Interviewer: The target is a HicB family protein from an Actinomycetes toxin-antitoxin system: MTDFTARVVRDGKFWFITVDGVDGATQARTVREIEPMARDYISIMLGLPESEIMLATHIQLPAGAQAHLDRMAALRRESARAQTEAAEESRSAARELKASGLTTREVGSLMGVSHQRAHQLLSA

The starting design is a 70-residue minibinder: MDRREYLMEIDSPSEELKRLRELLSPSLELSFRRDGGRVYVVLTAYDDTEETRRQAREILKLIQEIIAKQ

In silico complex, binder last:
Amino acid sequence: MTDFTARVVRDGKFWFITVDGVDGATQARTVREIEPMARDYISIMLGLPESEIMLATHIQLPAGAQAHLDRMAALRRESARAQTEAAEESRSAARELKASGLTTREVGSLMGVSHQRAHQLLSA
Amino acid sequence: MDRREYLMEIDSPSEELKRLRELLSPSLELSFRRDGGRVYVVLTAYDDTEETRRQAREILKLIQEIIAKQ
């Protein structure tokens, strides 16, 4: 597998596509066509089967839009990490309650979860 | 994806580049384009057959060689 990066900018009616380390350029009429056209271009210039090409596309967006998308992605990663951390803290809390001498039913009652859910937390 | 364009930046259309037209099959076209103060040689392929792709690759290599001499 060979990794390639295509750089894409809007140019009039078309998307102008260059590929790092490959001379020349190609164009696409629509965003959906960008990846296939870049892949075709790499294939024809280097003589590689398209199935062997690992392609990342970098489309130049207005700076403001790009900034919002970057912040959105960062917030989504932070949310996922927080969910994972909350799950670990729930398991830890259940284990400490159980270790203090409580029944599984009592653990569930104190944590505001069902008996079944308390059992799952203690079994992990 | 029945029509593909391959572009390479050039200083100006040379006679050597123009002569490449004599090597083209009917499925290929060579043209020149000015855009934003830059000049390009453009090879257009009108189908995606293996024969056309092979021919396009050969012409693109010749274009690269001509540009490298300048």
């Amino acid at each position: 597998m060979t990794d390639f990066t295509a750089r894409v900018v809007r140019d009039g009616k078309f998307w102008f596509i260059t590929v790092d380390g490959v001379d020349g350029a190609t164009q696409a009429r629509t965003v959906r066509e960008i990846e296939p056209m870049a892949r075709d271009y790499i294939s024809i210039m280097l003589g590689l089967p398209e199935s062997e090409i690992m392609l990342a596309t970098h489309i130049q967006l207005p700076a403001g839009a790009q900034a919002h998308l970057d912040r959105m992605a960062a917030l989504r990663r932070e949310s996922a990490r927080a969910q994972t951390e909350a799950a670990e803290e729930s398991r830890s809390a259940a284990r400490e309650l159980k270790a203090s001498g409580l029944t599984t039913r009592e653990v569930g009652s104190l944590m505001g979860v069902s008996h079944q859910r308390a059992h799952q937390l203690l079994s992990a | 994806m029945d029509r593909r364009e391959y572009l390479m930046e050039i200083d100006s259309p040379s006679e050597e580049l123009k002569r490449l037209r004599e090597l083209l099959s009917p499925s290929l076209e060579l043209s020149f384009r000015r855009d934003g103060g830059r000049v390009y040689v453009v090879l257009t392929a009108y189908d995606d057959t293996e024969e056309t792709r092979r021919q396009a690759r050969e012409i693109l290599k010749l274009i690269q060689e001509i540009i490298a001499k300048q």

How does it sit?

Designer: Its first strand pairs with a target strand, with backbone hydrogen bonds from binder E5 and L7 to target T26 and A25. Binder Y6, M8, R57, L60 and Q64 cover the target helix around I44 and M45, while R4 and R53 form salt bridges with target D40. All structures and binding effects here are computed, not measured, and may be mistaken.

Interviewer: If we introduce L7Y, R57P and L60W, should we expect improvement?

Designer: No, expect a decline. Binder L7 originally lies against target A25, T26 and Q27, R57 against I44, and L60 against M45. The mutant has no reliable pose. Crowding by the rings or a proline disrupting the helix could be responsible. The start remains the running best.

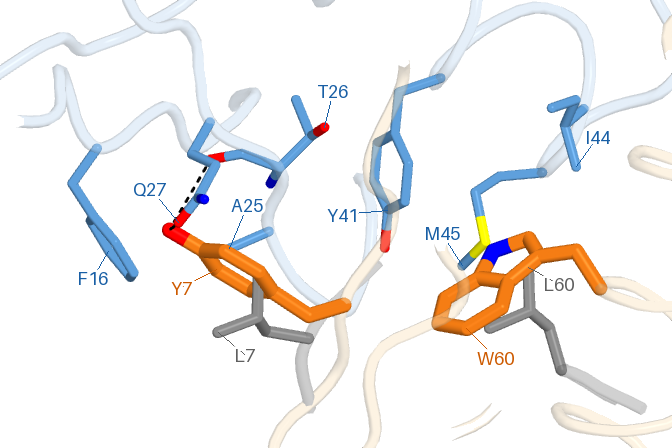
L7Y and L60W near target A25, Q27 and M45, with old side chains gray, new ones orange and target residues blue. Only one of the repeated predictions is pictured each time, with dashes for its possible hydrogen bonds; the text counts only contacts that most of the models share.

Interviewer: Characterise the effect of E5D, D35S and Q64R.

Designer: Favourable: predicted binding improves, making this the running best. Binder D5 keeps the backbone bond to target T26 and adds a hydrogen bond to Q27. S35 replaces a like-charge encounter with target D11 by a hydrogen bond, and R64 turns a hydrogen bond with target D23 into a salt bridge. Any of these could contribute.

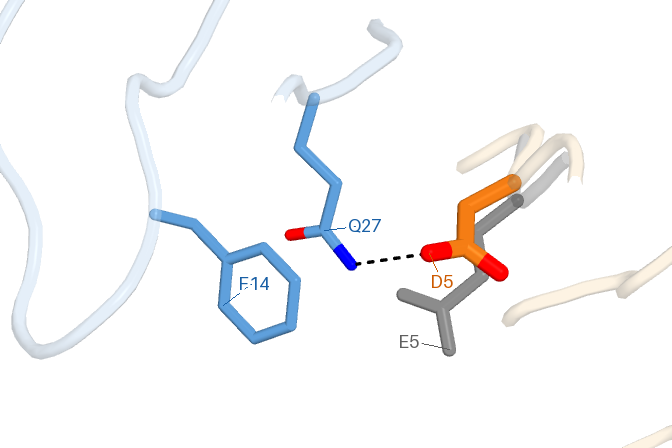
E5D beside target F14 and Q27.

Interviewer: Is binding impaired by M8F and R34I?

Designer: Not at all; it's predicted to be enhanced, and both carry forward. Binder F8 meets target D23, G24 and M45, as methionine does, while position 34 makes no lasting contact either way. A rigid ring may fill that spot better, though the pair isn't separated.

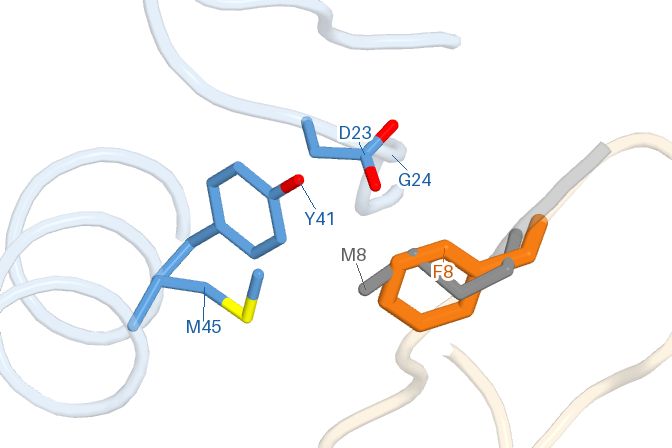
M8F among target D23, G24, Y41 and M45.

Interviewer: Would L28M, Y40Q and A56V count as affinity-maturing?

Designer: No, predicted affinity stays about flat, so they aren't kept. Binder Q40 gives up most of tyrosine's contact with target F16, V56 packs more closely on target I44, and position 28 stays out of contact. Small gains and losses may cancel.

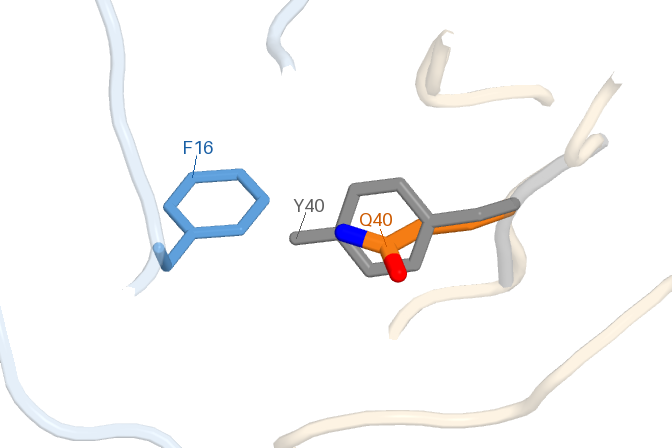
Y40Q beside target F16.

Interviewer: Should we expect improvement from D11L, S12E, V39P and E50P in the binder?

Designer: Yes, improvement is expected, giving a new running best. None touches the target steadily before or after. Binder R64 gains packing against target D23, but the contacts don't really explain this result.

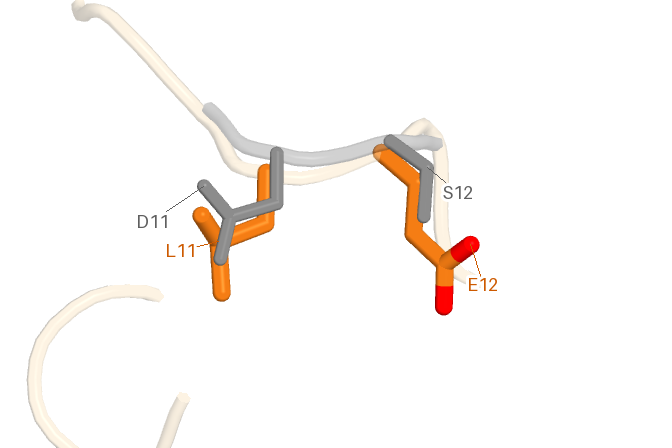
Binder D11L and S12E, with no target residue close enough to draw.

Interviewer: How would you characterise S27G with R33M?

Designer: Neutral: predicted binding is essentially unaltered, and the running best stays. Binder position 27 makes no steady contact in either form. M33 loses arginine's hydrogen bond to target Q27, which suggests that bond is dispensable.

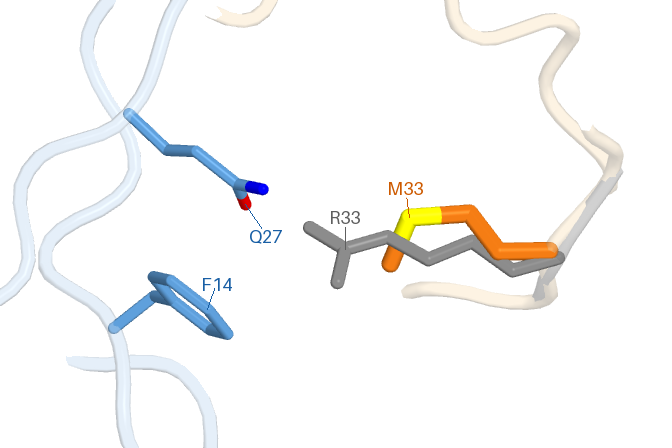
R33M near target F14 and Q27.

Interviewer: Do R4K and L60Q impair binding?

Designer: Yes, severely in the prediction, so both are dropped. Binder K4 retains the salt bridge to target D40. Position 60 shifts from target I44 to M45, and binder F8 loses contact with target D23. Putting a polar amide on a hydrophobic patch may be costly, but the lysine could share the blame.

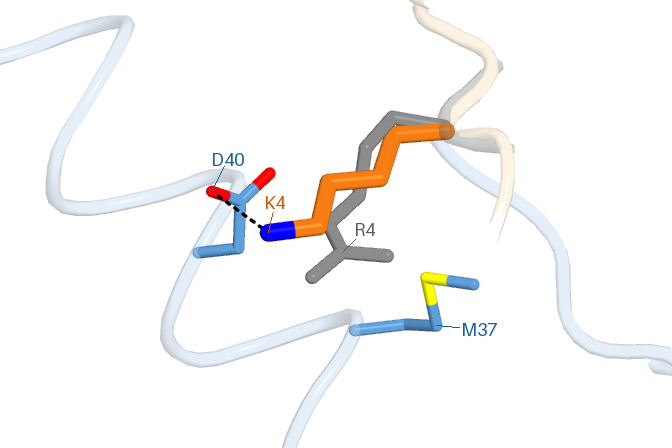
R4K beside target M37 and D40.

Interviewer: Would D5N, R33V and S35D mature affinity?

Designer: No, modelled affinity is about level, and the running best holds. Binder N5 keeps both hydrogen bonds to target T26 and Q27. V33 loses its bond to Q27, and D35 again puts a negative charge near target D11. Apparently these positions have some latitude.

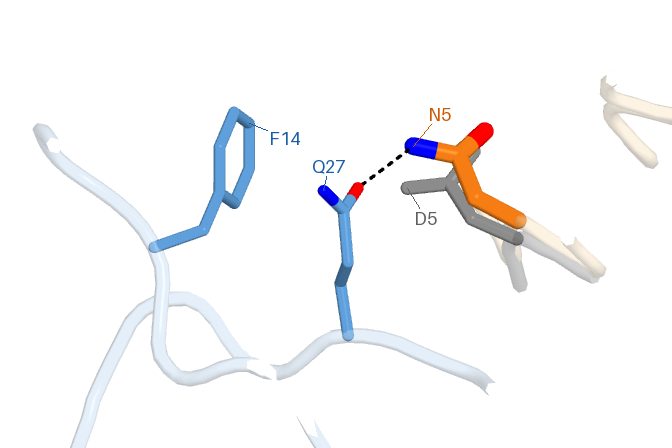
D5N beside target F14 and Q27.

Interviewer: If we introduce D5Y, F8A and R57Y, should the binder improve?

Designer: No, expect a decline, and we keep none. The pose changes: binder Y5 only grazes target Q27, and A8 loses the contacts with target D23, G24 and M45. Y57, replacing an arginine that just brushes target I44, now bonds to target A25 and D40 and packs widely. Those contacts belong to a different arrangement and evidently don't compensate.

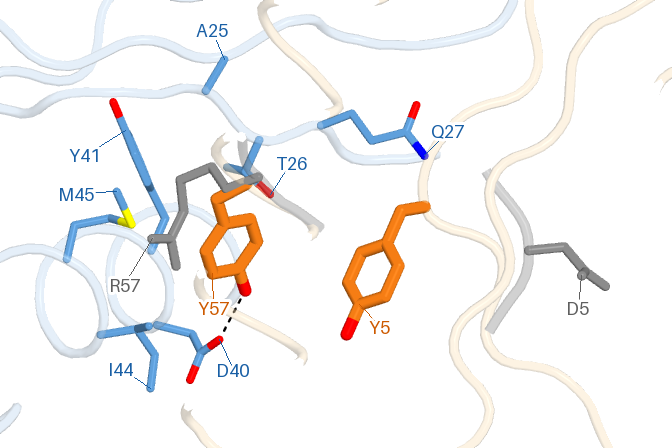
R57Y and D5Y near target A25, Q27, D40 and I44, with the old binder laid onto the new pose.

Interviewer: What is the effect of D5E, F8Y and S35D?

Designer: Strongly unfavourable: predicted binding suffers, and no dependable pose emerges to compare with the old contacts at target Q27, M45 and D11. Binder E5 and D35 both occur in the docked starting design, so I suspect Y8, whose hydroxyl may not fit near target G24 and M45. That isn't isolated, and the mutant is discarded.

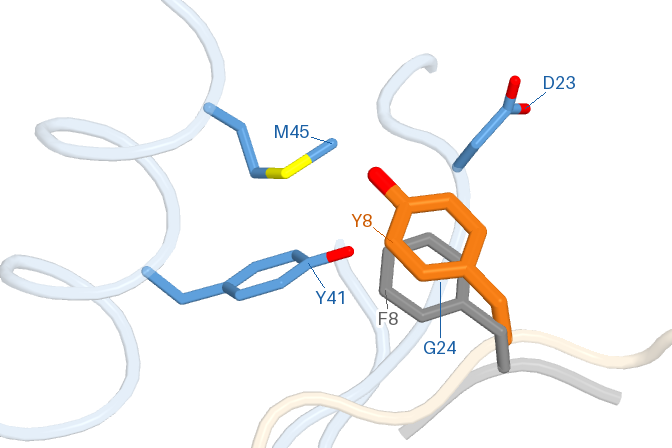
F8Y among target D23, G24, Y41 and M45.

Interviewer: Is binding impaired by R33Y and Y40E?

Designer: Yes, heavily, as modelled, so the running best stands. Binder position 33 loses its bond to target Q27, position 40 leaves target F16, and S35 loses its bond to target D11. Earlier mutants tolerate weakening the first two contacts, so the trouble may be the ring at 33 or the new acid on a face approaching target D11.

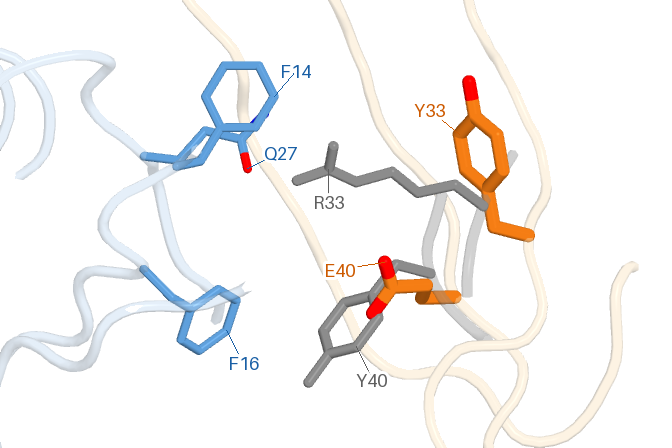
R33Y and Y40E near target F14, F16 and Q27.

Interviewer: Are F8M and L60Y affinity-maturing?

Designer: No, they sharply erode predicted affinity and aren't kept. Binder M8 only skims target G24, giving up phenylalanine's packing on D23 and M45. Y60 moves from target I44 to M45, which binder R64 no longer touches. Phenylalanine and leucine may simply fit together better here.

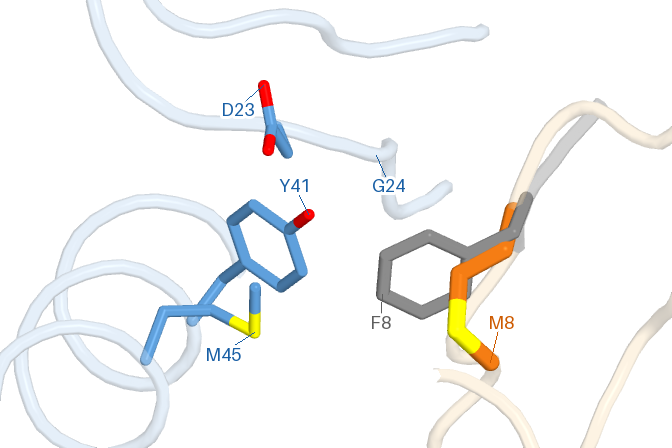
F8M near target D23, G24, Y41 and M45.

Interviewer: Should we expect D5N, L7M, R33F and R64Y to help?

Designer: No, expect a large decline, leaving the running best in place. Binder N5 keeps its hydrogen bonds. M7 keeps the backbone pairing but trades target T26 for F16, and F33 loses the bond to target Q27. Y64 hydrogen-bonds to target D23 but forfeits the salt bridge and M45 packing. With N5 tolerated earlier, the other three are likelier causes.

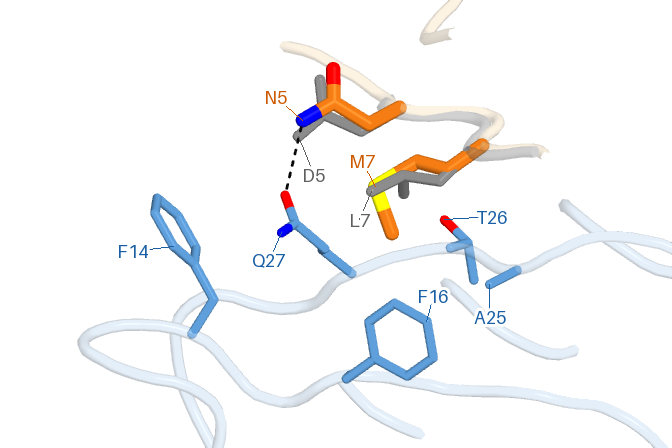
L7M and D5N near target F16, A25, T26 and Q27.

Interviewer: Characterise R3H together with Y6F.

Designer: Unfavourable: computed binding suffers, so neither stays. Binder position 3 only brushes target M37 either way. F6 still packs on target Y41 and I44 but lacks the hydroxyl that bonds to target D40. That lost bond is the likeliest explanation, although binder L60 also loses contact with I44.

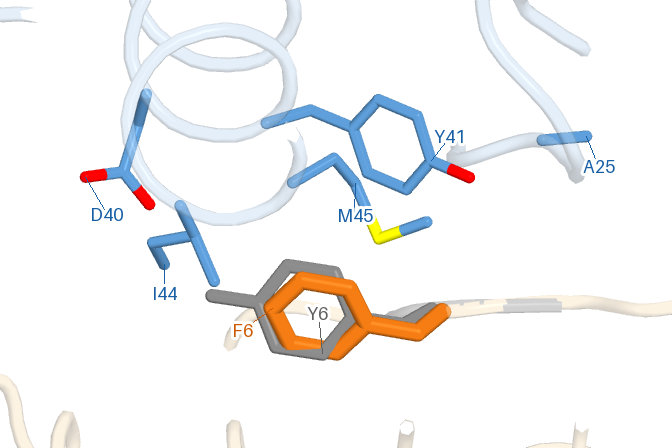
Y6F beside target D40, Y41 and I44.

Interviewer: Do D2N and Y40F impair binding?

Designer: No, it's predicted to be preserved, without a gain to carry forward. Binder position 2 has no steady contact, and F40 rests on target F16 just as tyrosine does. This hydroxyl seems unnecessary.

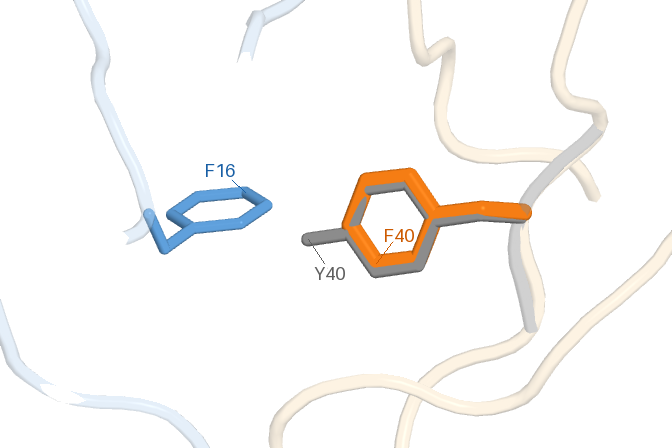
Y40F beside target F16.

Interviewer: Would R53L and R57V mature affinity?

Designer: No, they erode predicted affinity and are left out. Both new side chains pack on target I44, but binder L60 loses that contact, and position 53 gives up its salt bridge to target D40 and hydrogen bond to S43. The added hydrophobic contact seemingly doesn't repay those losses.

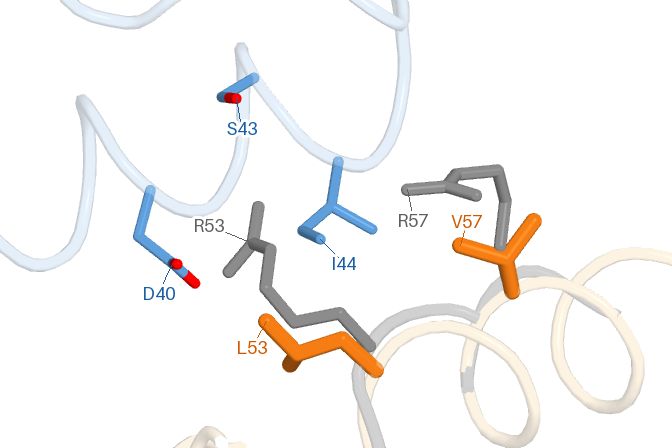
R53L and R57V near target D40, S43 and I44.

Interviewer: If we introduce K18I and R33Q, should we expect improvement?

Designer: Yes, improvement is expected, and this becomes the running best. Binder Q33 keeps the hydrogen bond to target Q27 without arginine's charge, while position 18 remains out of contact. Binder S35 gains packing on target F16, and R57 on I44. The fit may be subtly better, but neither mutation can take sole credit.

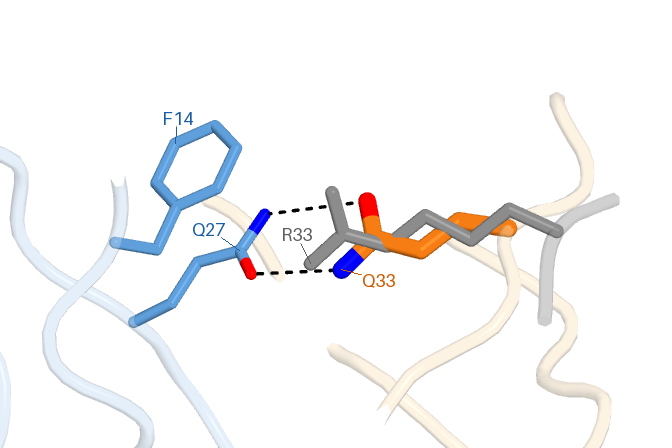
R33Q beside target F14 and Q27.

Interviewer: How would you characterise L7V with Q33E?

Designer: Very unfavourable: predicted binding falls steeply, and both are dropped. Binder V7 keeps its backbone bond to target A25 but stops packing on T26. E33 loses the bond to target Q27, and S35 loses target D11 and F16. Shorter reach at 7 and repulsion between E33 and target D11 are both plausible causes.

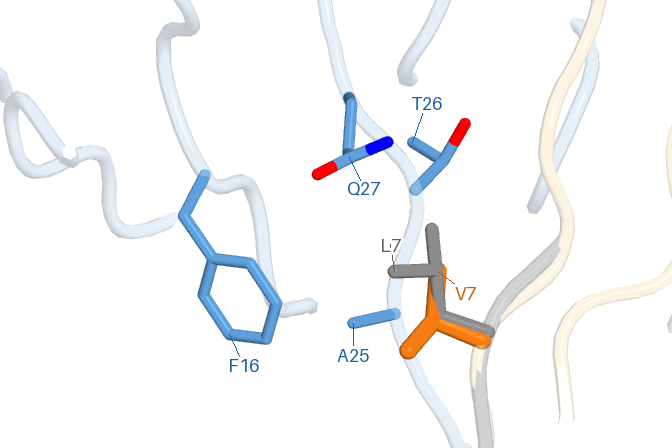
L7V near target F16, A25, T26 and Q27.

Interviewer: Which design is best overall?

Designer: The one carrying E5D, M8F, D11L, S12E, K18I, R33Q, R34I, D35S, V39P, E50P and Q64R. It has a confidently modelled interface and is predicted to bind far better than the start: MDRRDYLFEILEPSEELIRLRELLSPSLELSFQISGGRPYVVLTAYDDTPETRRQAREILKLIREIIAKQ

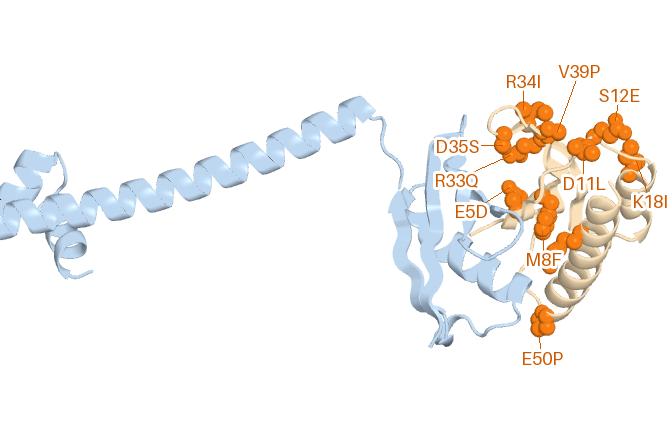
The whole final complex, with the target pale blue, the binder pale orange and side chains that differ from the start as orange spheres.

Interviewer: What does this target want from a binder?

Designer: The predictions favour a strand paired with target A25 and T26. Along it, they favour aspartate or asparagine at binder 5 for target Q27, tyrosine at 6 to reach target D40, leucine at 7, and phenylalanine at 8 against target G24 and M45. Around that strand, they favour arginines at binder 4 and 53 for target D40, leucine at 60 on target I44, and arginine at 64 for target D23.

The edge is more forgiving, with glutamine at binder 33, serine at 35 and either tyrosine or phenylalanine at 40 sitting well near target Q27, D11 and F16. The predictions argue against replacing binder L7, F8 or L60, removing partners of target D40, placing rings at 33, or putting glutamate at 33 or 40. Because these mutations come in groups, each individual preference remains an inference.